The surface that this antibody covers is a patch of strands and loops on an SH3 domain-containing protein from Gammaproteobacteria, part greasy and part charged. The binder is an antibody Fv, with a heavy chain variable domain (HC) and a light chain variable domain (LC), and it meets the target mostly through its CDR loops. No binding has been measured here: every structure and every outcome below is computed.

Target sequence: MRPFTELPVTGNVKTLMSVYARKESPSIFSPVARELFVGSQVVVQGAVVGDAVEGNAHWYRIDEDTYIWAGACTQLDPYPAFPENTRTNWMAVVFDVR

Starting binder, HC then LC: VH: QVQLQQSGPGLVKPSGTLSLTCAVSGASISDEAIVSWVRQSPGRGLEWIGGIDQDGDTYYSPSLKSRVTMSVDQPKNQFSLHLTSVTAADTAVYYCARFDRSNAYWGQGTLVTVSS VL: DIQLTQSPSSLSVSVGDRVTITCRASQAIGIALAWYQQKPGKAPKLLLYAASKLQSGVPSRFSGSGSGTDFTLTISSLQPEDFATYYCQHEGLLWFFGGGTKVEIK

Here is the predicted structure of the unmutated complex.
């Protein structure tokens, strides 16, 4: 697991659809920690750039080591100034919200 | 077994308020689920009116949000629709619905006619 | 707002035909898409959820595929009871429906 640049933010979002919370890194290839039902209240603790999903690489950290794709959530207000991604091998891939 | 039972008047005068109630049995309305109202004009498709999530937050279709209110009565395990300032264009079959992790449940439908 | 565009709006088909109905979302919705069957005078009946998962009691001739923006419902061999209108729906916090596809006897 490699460190990711993270913008420290706090706030609450809701899931707009069912979504997997991913362990260790902001990637759809990372192990699933749990599945969040649509409308779940989630406390955001950080903003990171991870795997792009349909051109959106924004992810939220929601506990110590767990990440959820920001495109499946309501927007924070103000929307975070997500840090520039320094890893170039992340790719856009198919959604996995099962 | 989860069931949704609709009630409310089927005739509403123009400029009046359409009011419908959906009673849920077999599950708690505070369980992890989204409850919604959907309508269907004669010979047309399904139109989402609005919904309520498990936290009680409401969401409304942009085209109707100025006239619609939805609410939950937790003691009675019911949720309700109020649509104000109705016109003939609001004549439709109204359905309540509940969506949980892997199931969708629908009420029986109520034809509401807006006529003087 | 998410718009769901179904194609075609209607089909004239025979018993035994393979039927394919498509649904395109205006923005990516992952696999959060359901398919419903509706017969006149009845509430919609859930066929598939999560794009491809078959609801209990639904015949295996129904299948679904897709993710992101493009989704397909397939009936492998149409039966007489399958003449109905079919709708796709986004399984989100906000609900959006496709315009429907009426499957009629040829």
């Amino acid at each position: 697991m490699r460190p990711f640049t993270e913008l420290p933010v706090t706030g609450n979002v809701k899931t707009l659809m069912s979504v997997y919370a991913r362990k260790e890194s902001p990637s759809i290839f990372s192990p699933v920690a749990r599945e969040l039902f649509v409308g779940s209240q989630v406390v955001v603790q950080g903003a990171v750039v991870g795997d792009a999903v349909e051109g959106n690489a924004h992810w939220y950290r929601i506990d110590e080591d767990t990440y959820i794709w920001a495109g499946a959530c309501t927007q924070l207000d103000p929307y975070p100034a997500f840090p520039e991604n320094t890893r170039t091998n992340w790719m856009a891939v198919v959604f996995d919200v099962r | 077994q989860v069931q949704l039972q609709q009630s409310g008047p089927g005739l509403v005068k123009p400029s009046g308020t359409l009011s419908l109630t959906c009673a849920v049995s077999g599950a708690s309305i505070s369980d992890e689920a989204i409850v919604s109202w959907v309508r269907q004009s004669p010979g047309r498709g399904l139109e989402w009116i609005g919904g309520i999530d498990q936290d009680g937050d409401t969401y409304y279709s942009p085209s109707l949000k100025s006239r619609v209110t939805m609410s939950v009565d937790q003691p009675k395990n019911q949720f309700s629709l109020h649509l104000t300032s109705v016109t003939a264009a609001d004549t439709a079959v109204y359905y309540c619905a509940r969506f949980d992790r892997s199931n969708a449940y629908w009420g029986q439908g109520t034809l509401v006619t807006v006529s003087s | 707002d998410i718009q769901l565009t179904q194609s075609p709006s209607s089909l004239s088909v025979s018993v035994g035909d393979r039927v394919t109905i498509t649904c395109r979302a205006s923005q990516a919705i992952g696999i959060a898409l359901a398919w419903y069957q509706q017969k006149p005078g009845k509430a919609p009946k859930l066929l598939l959820y999560a794009a491809s998962k078959l609801q209990s009691g639904v015949p295996s001739r129904f299948s679904g595929s897709g993710s992101g923006t493009d989704f397909t419902l397939t009936i492998s061999s149409l039966q007489p009871e399958d003449f109905a209108t079919y709708y796709c729906q986004h399984e989100g916090l906000l609900w959006f429906f496709g315009g429907g596809t009426k499957v009629e006897i040829k």

Residues are numbered sequentially along each chain, not by an antibody scheme. On the target, Lys14 offers a positive charge and Glu35 a negative one, while Leu16, Met17, Val19, Phe37, Val38 and Trp69 supply greasy surface. In the starting model, three acidic residues of CDR-H2 (HC Asp53, Asp55 and Asp57) form salt bridges with target Lys14. HC Glu32, Ile34, Gln54, Phe99 and Arg101 pack on target Phe37, and LC Leu93 packs on target Leu16 and Val38. Each variant below is compared with the template, the best design so far. A variant that is predicted to bind better becomes the new template; otherwise its mutations are dropped.

The first variant carries HC Ala33 to Trp, in CDR-H1, and LC Gly92 to Trp, in CDR-L3. Together they are predicted to weaken binding greatly, and the template stays. Ala33 only grazes target Phe37, and Gly92 lightly touches target Leu16, Met17 and Val38. With the two Trp residues in place, the model finds no reliable way to dock the chains. Two large side chains replacing very small ones may simply crowd a close-fitting interface, though the pair cannot be separated.

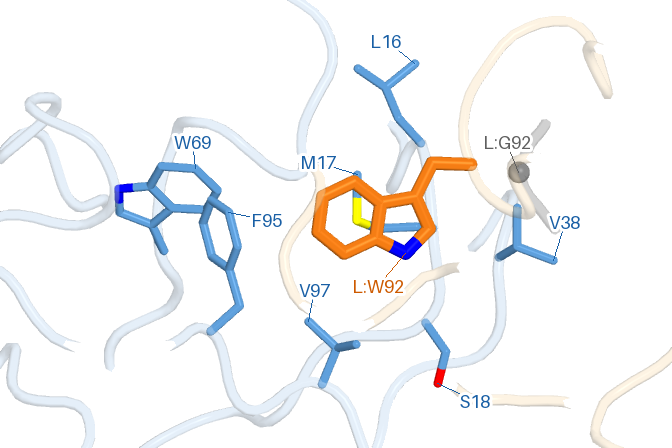
LC Gly92 to Trp laid onto the template's pose, with the old side chain in gray, the new one in orange and target residues, including Leu16, Met17 and Val38, in blue. In every panel, a dashed line is a polar contact in that particular model; the text follows the consensus of the predictions, so the two can differ.

Next come HC Asp53 to Glu, in CDR-H2, and HC Arg101 to Tyr, in CDR-H3. This variant is predicted to impair binding severely, so neither mutation is kept. In the template, Asp53 pairs with target Lys14 and Arg101 packs on target Phe37; in the variant, no dependable pose emerges. Glu keeps the negative charge, so loss of charge cannot be the problem at position 53. Its extra length, or the loss of Arg101's positive charge, might be, but the contacts do not say.

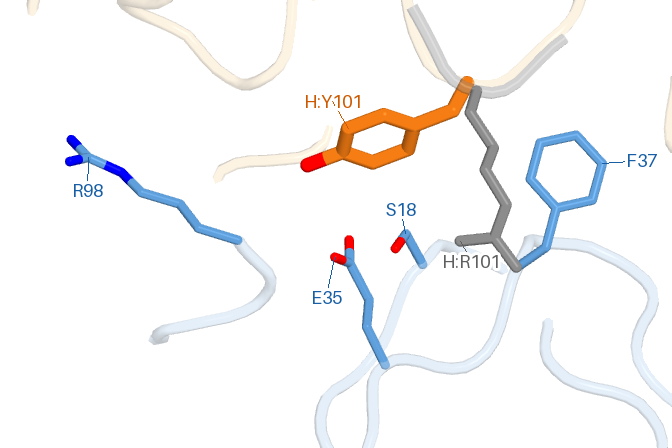
HC Arg101 to Tyr laid onto the template's pose, near target Glu35 and Phe37.

LC Ile29 to Trp, in CDR-L1, is combined with LC Leu93 to Thr, in CDR-L3. The prediction is much weaker binding, and the template is unchanged. Ile29 makes only slight contact with target Met17. Leu93 does more: it packs on target Leu16 and Val38, and its backbone hydrogen-bonds with the backbone of Leu16. The variant yields no trustworthy pose. Thr is smaller and more polar than Leu, so it probably fills the greasy site less well, but the bulky Trp29 could be equally to blame.

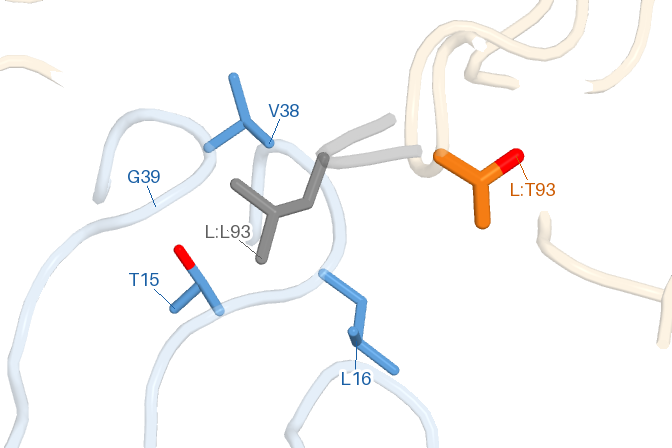
LC Leu93 to Thr laid onto the template's pose, near target Leu16 and Val38.

The following variant pairs HC Phe99 to Arg, in CDR-H3, with LC Ala32 to Asn, in CDR-L1. It is predicted to strengthen binding, and both mutations enter the template. Phe99 packs on target Phe37 and Val38, whereas Arg99 merely grazes Phe37. HC Ile34 and Gln54 also lose their packing on Phe37. On the light chain, Ala32 packs only on target Met17, while Asn32 packs on Met17 and Arg98, hydrogen-bonds to Arg98 and uses its side chain to hydrogen-bond the backbone of Ser18. LC Glu91 gains a salt bridge with target Arg98. The polar Asn side chain can form hydrogen bonds that Ala cannot, which may outweigh the lost packing, but no variant tests either mutation alone.

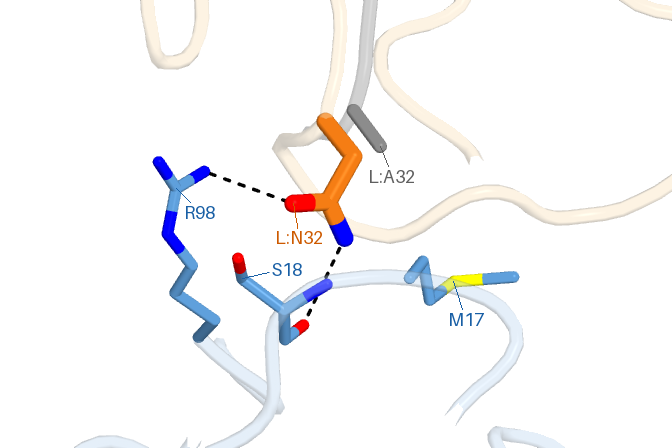
LC Ala32 to Asn, near target Met17, Ser18 and Arg98.

On this new template, HC Asp57 to His, in CDR-H2, is tried with LC Ile29 to Pro, in CDR-L1. Binding is predicted to weaken greatly, and the template holds. Asp57 is one of the acidic residues paired with target Lys14, and Ile29 again has only a light touch on Met17. The variant cannot be placed with confidence. His lacks the negative charge that Lys14 attracts, a likely part of the loss, although the rigid Pro29 may also disturb its loop.

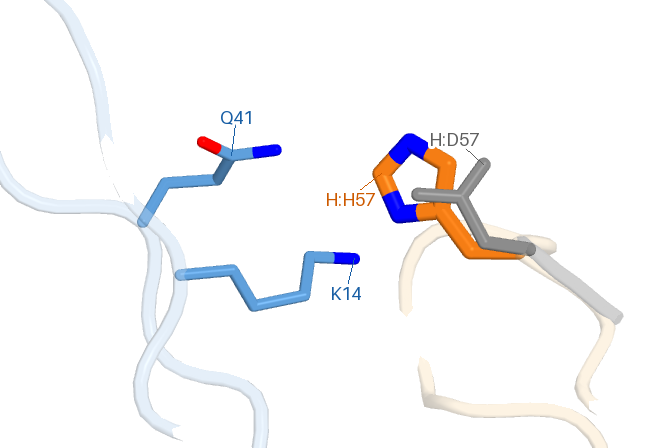
HC Asp57 to His laid onto the template's pose, near target Lys14 and Gln41.

HC Arg101 to Asp, in CDR-H3, and LC Ile31 to Thr, in CDR-L1, come together in the next variant. Predicted binding is essentially unchanged, so the template is retained. Arg101 now packs on target Phe37 and hydrogen-bonds through its side chain to the backbone of Glu35; Asp101 keeps only the packing. Ile31 packs on target Arg98, and Thr31 adds hydrogen bonds to that residue's backbone from both its own backbone and its side chain. Elsewhere, LC Glu91 loses its salt bridge with Arg98, and LC Leu93 loses its packing on Lys14 and Gly39. Gains and losses may roughly cancel.

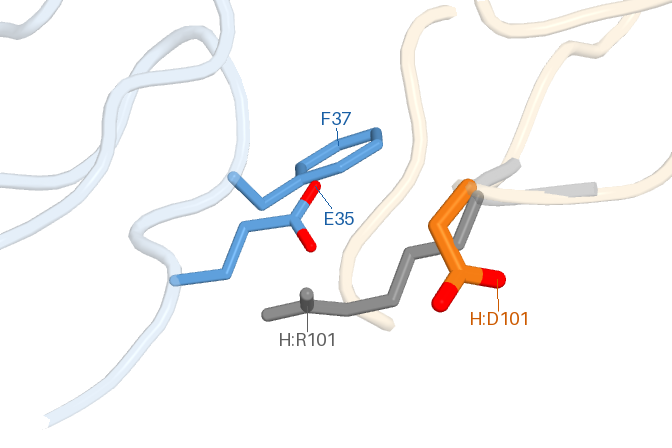
HC Arg101 to Asp, near target Glu35 and Phe37.

Another variant changes HC Tyr59 to Ser, in CDR-H2, and HC Asp100 to Gly, in CDR-H3. It is predicted to impair binding badly, and neither mutation is carried forward. Tyr59 hydrogen-bonds to target Lys14, while Asp100 hardly meets Phe37. After the change, the docking is no longer reliable. Ser is much smaller than Tyr and may fall short of Lys14, though the flexibility that Gly brings to CDR-H3 is another possible cause.

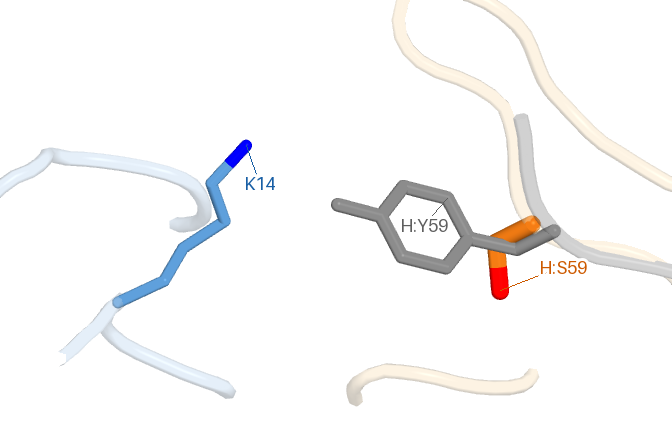
HC Tyr59 to Ser laid onto the template's pose, near target Lys14.

Two neighbours in CDR-L1 change next: LC Gly30 to Leu and LC Ile31 to Thr. The pair is predicted to improve binding, and both join the template. Gly30 only brushes target Phe95 and Val97, but Leu30 packs on Met17, Val19 and Trp69. Thr31, by contrast, has no lasting contact with the target, where Ile31 packed on Arg98. A greasy side chain meeting a greasy patch is a plausible source of the gain, although the two mutations are never separated.

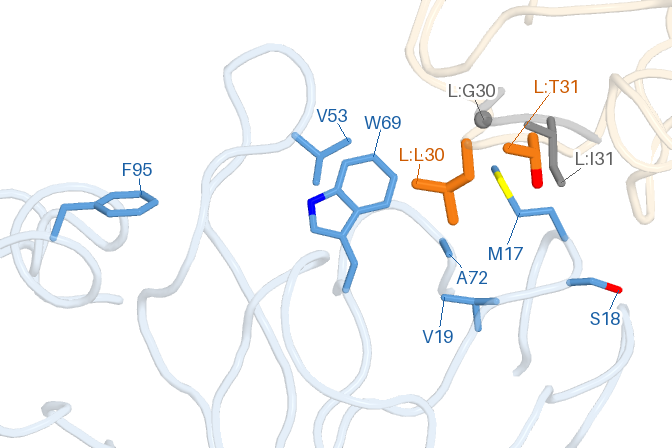
LC Gly30 to Leu and LC Ile31 to Thr, near target Met17, Val19 and Trp69.

HC Asp57 to Pro, in CDR-H2, then joins LC Asn32 to Asp, in CDR-L1. Predicted binding drops sharply, and the template stands. Asp57 pairs with target Lys14; Asn32 packs on Met17 and Ser18 and hydrogen-bonds through its side chain to the backbone of Ser18. No convincing pose survives the change. Pro has no charge to offer Lys14, and Asp32 puts a negative charge where a neutral side chain had been, so either could contribute.

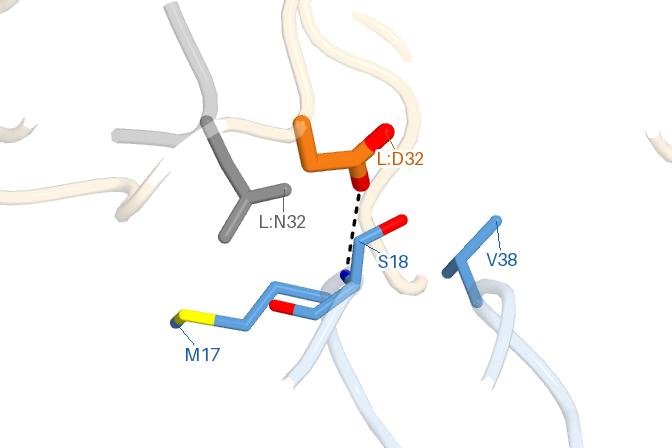
LC Asn32 to Asp, near target Met17, Ser18 and Val38.

In the next variant, HC Glu32 becomes Phe, in CDR-H1, and LC Leu30 becomes Val, in CDR-L1. This is predicted to weaken binding greatly; the template keeps Glu32 and Leu30. Glu32 packs on target Phe37, but Phe32 holds no steady contact. Val30 likewise loses the packing on Met17, Val19 and Trp69. HC Ile34 no longer packs on Val38, and the side chains of HC Gln54 and Arg101 lose their hydrogen bonds to the backbones of Val38 and Glu35. Val is greasy but shorter than Leu, so it may not reach the patch.

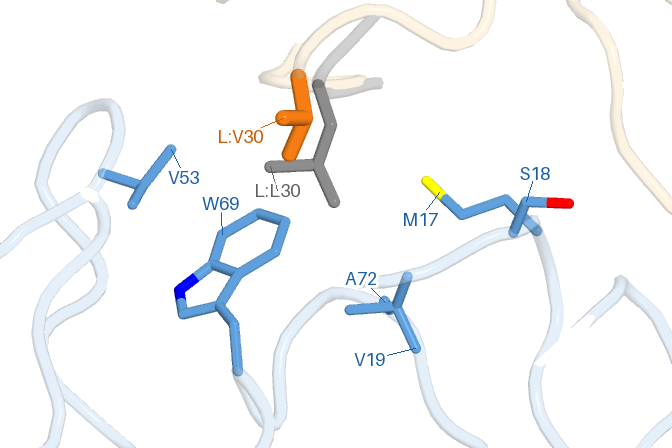
LC Leu30 to Val, near target Met17, Val19 and Trp69.

HC Glu32 to Asp, in CDR-H1, is joined by HC Asp53 to Val, in CDR-H2. The variant is predicted to impair binding clearly, and the template is kept. Asp32 still packs on target Phe37, but Val53 replaces a salt bridge to Lys14 with a glancing touch. The hydrogen bonds from HC Gln54 to the Val38 backbone and from HC Arg101 to the Glu35 backbone also vanish. An uncharged Val cannot pair with Lys14, which probably accounts for some of the loss.

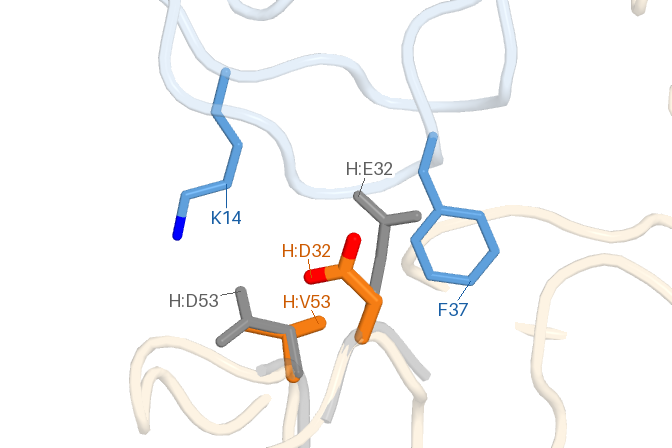
HC Glu32 to Asp and HC Asp53 to Val, near target Lys14 and Phe37.

HC Asp53 to Thr, in CDR-H2, is tested alongside LC Ala28 to Leu, in CDR-L1. Binding is predicted to be plainly weaker, and the template remains. Ala28 packs on target Glu54 and Trp69, and Leu28 adds packing on target Val53. Meanwhile Thr53 scarcely meets Lys14, and HC Gln54 loses its hydrogen bond to the Val38 backbone. Thr is polar but uncharged, so the missing salt bridge may cost more than the added packing returns.

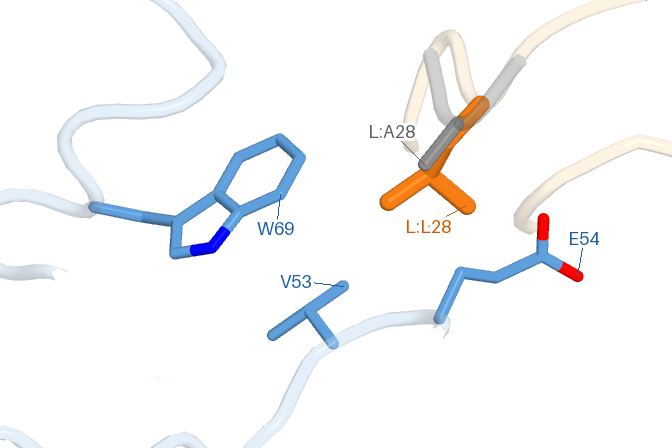
LC Ala28 to Leu, near target Val53, Glu54 and Trp69.

In CDR-H3, HC Asp100 to Val is combined with HC Arg101 to Met. The prediction is clearly weaker binding, and both are dropped. Position 100 barely contacts target Phe37 before or after. In the current template, Arg101 packs on Phe37, forms a salt bridge with Glu35 and hydrogen-bonds to its backbone; Met101 packs on both residues but makes neither polar contact. HC Asp55 gains a hydrogen bond to target Gln41. Met has no positive charge to pair with Glu35, a likely weakness.

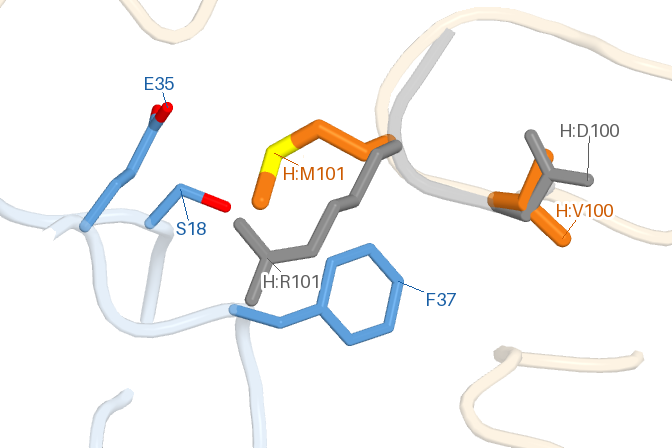
HC Arg101 to Met and HC Asp100 to Val, near target Glu35 and Phe37.

LC Ile29 to His, in CDR-L1, and LC Glu91 to Ile, in CDR-L3, follow. They are predicted to weaken binding clearly, leaving the template as it is. Both positions only skim target Met17 before and after, though Glu91's light touch on Val38 is lost. The whole pose shifts, and LC Leu30 gives up its packing on Val19. These small differences do not fully explain the result.

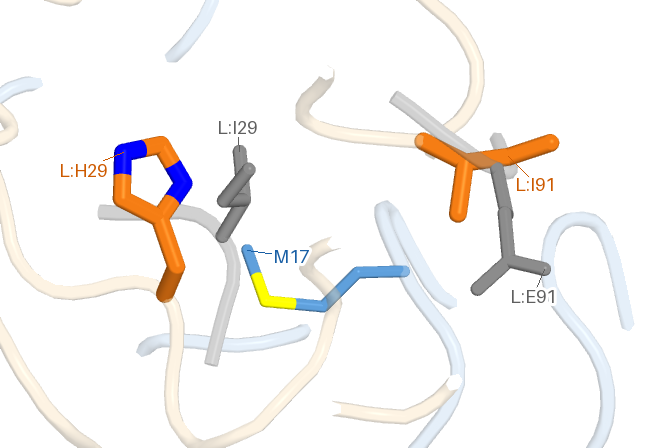
LC Ile29 to His and LC Glu91 to Ile, near target Met17.

LC Leu30 to His, in CDR-L1, is paired with LC Leu93 to Phe, in CDR-L3. This variant is predicted to impair binding severely, and the template persists. His30 only grazes target Met17, Val53 and Trp69, a poor exchange for Leu30's packing. Phe93 keeps its backbone hydrogen bond with Leu16 and most of its packing, but leaves Lys14. HC Tyr59 loses its hydrogen bond to Lys14, and HC Arg101 its salt bridge with Glu35. His is more polar than Leu and probably suits the greasy patch less well.

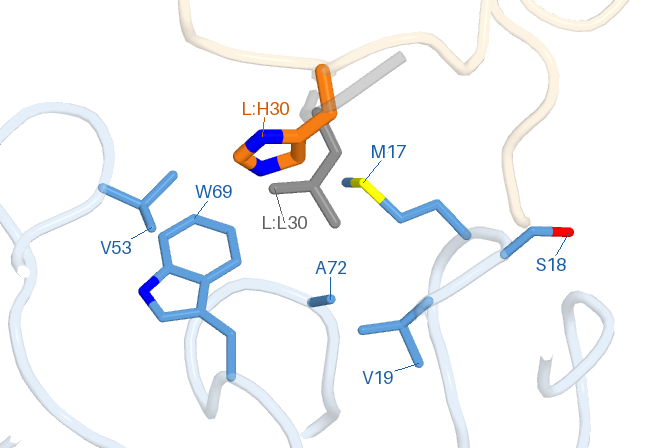
LC Leu30 to His, near target Met17, Val53 and Trp69.

LC Asn32 to Gly, in CDR-L1, and LC Gly92 to Pro, in CDR-L3, form the next variant. Predicted binding is far weaker, and neither is retained. Asn32 packs on target Met17 and Ser18 and hydrogen-bonds to the Ser18 backbone, while Gly92 sits lightly against Leu16, Met17 and Val38. The model can no longer settle the complex. Gly has no side chain with which to replace Asn32's contacts, but the stiffness of Pro92 may matter just as much.

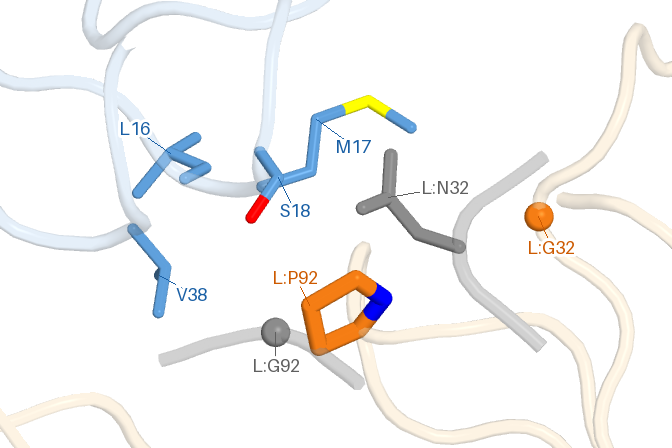
LC Asn32 to Gly and LC Gly92 to Pro, near target Leu16, Met17 and Ser18.

LC Leu30 to Asp, in CDR-L1, is tried with LC His90 to Leu, in CDR-L3. Binding is predicted to weaken clearly, and the template is not replaced. Asp30 leaves the greasy patch and barely touches target Tyr20; Leu90 gives up packing on Met17 for a faint touch on Phe95. As the pose shifts, HC Tyr59 packs on Val97, HC Lys65 forms a salt bridge with Asp96 and LC Leu94 packs on Phe95, while LC Leu93 loses Lys14. A charged Asp is a poor match for greasy surroundings, which may outweigh these new contacts.

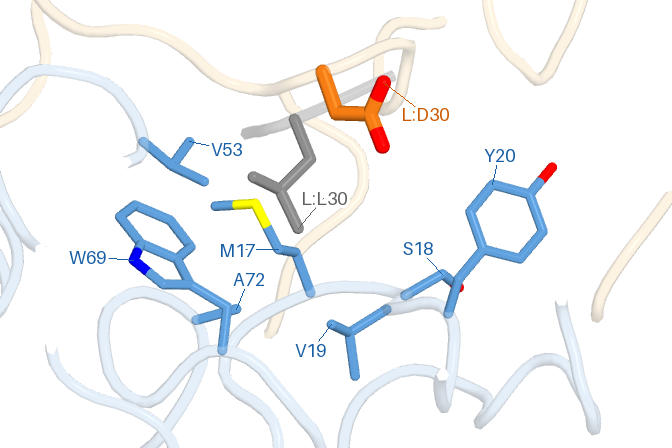
LC Leu30 to Asp, near target Met17, Val19, Tyr20 and Trp69.

HC Gln54 to Arg, in CDR-H2, is combined with LC Asn32 to Tyr, in CDR-L1. The variant is predicted to weaken binding greatly, and the template stays in place. Tyr32 preserves Asn32's packing on target Met17 and Ser18 and its hydrogen bond to the Ser18 backbone. Arg54, however, has no steady contact, whereas Gln54 hydrogen-bonds to the Val38 backbone. HC Tyr59 and Arg101 lose their hydrogen bonds to Lys14 and the Glu35 backbone, and LC Leu30 trades Met17 for Val53 and Glu54. Arg54 adds positive charge close to residues that pair with Lys14, which may be unfavorable.

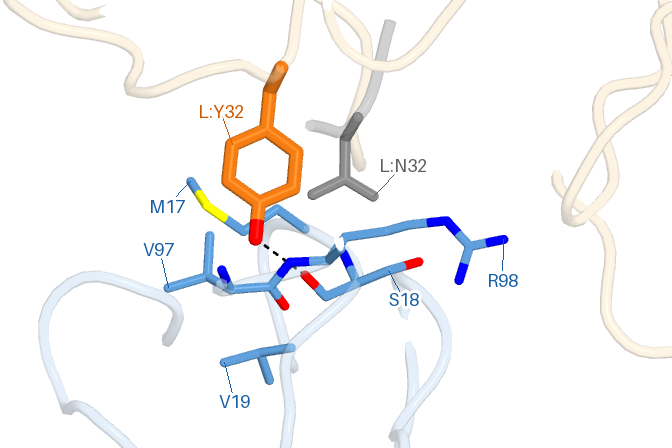
LC Asn32 to Tyr, near target Met17, Ser18 and Arg98.

The best design is therefore the template carrying HC Phe99 to Arg, LC Ala32 to Asn, LC Gly30 to Leu and LC Ile31 to Thr. It is predicted to bind far better than the starting antibody, with a confidently modelled interface.

Best binder, HC then LC: VH: QVQLQQSGPGLVKPSGTLSLTCAVSGASISDEAIVSWVRQSPGRGLEWIGGIDQDGDTYYSPSLKSRVTMSVDQPKNQFSLHLTSVTAADTAVYYCARRDRSNAYWGQGTLVTVSS VL: DIQLTQSPSSLSVSVGDRVTITCRASQAILTNLAWYQQKPGKAPKLLLYAASKLQSGVPSRFSGSGSGTDFTLTISSLQPEDFATYYCQHEGLLWFFGGGTKVEIK

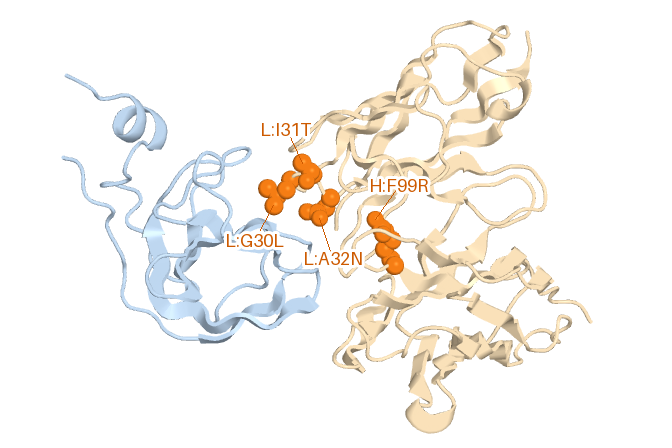
The whole final complex, with the target in pale blue, the binder in pale orange and the side chains that differ from the start as orange spheres.

What the predictions favor for this target is a charged heavy-chain side and a greasy, partly polar light-chain side. Around target Lys14, they favor acidic residues at HC 53, 55 and 57, with HC Tyr59 adding a hydrogen bond. Every replacement tried at 53 or 57 comes with weaker predicted binding, even Glu at 53, so both charge and fit seem to matter; position 55 is never tested. HC Gln54 is best left as a neutral, polar partner for the Val38 backbone. At HC 101, Arg can pair with Glu35 and pack on Phe37, but the case is softer, since Asp there once left predicted binding about level.

On the light chain, position 30 favors a greasy side chain long enough to reach Met17, Val19 and Trp69: Leu does so, while Val, His and Asp lose that packing. Position 32 favors Asn, which packs on Met17 and bonds to the Ser18 backbone. Tyr makes the same contacts, so its poor showing may belong to its partner mutation. LC Leu93 is worth keeping for its packing on Leu16 and Val38. It seems wise to avoid bulk or Pro at LC 92, and uncharged residues where Lys14 needs an acid. Nearly all these lessons come from paired mutations, so each is a lead to test one change at a time, not a settled rule.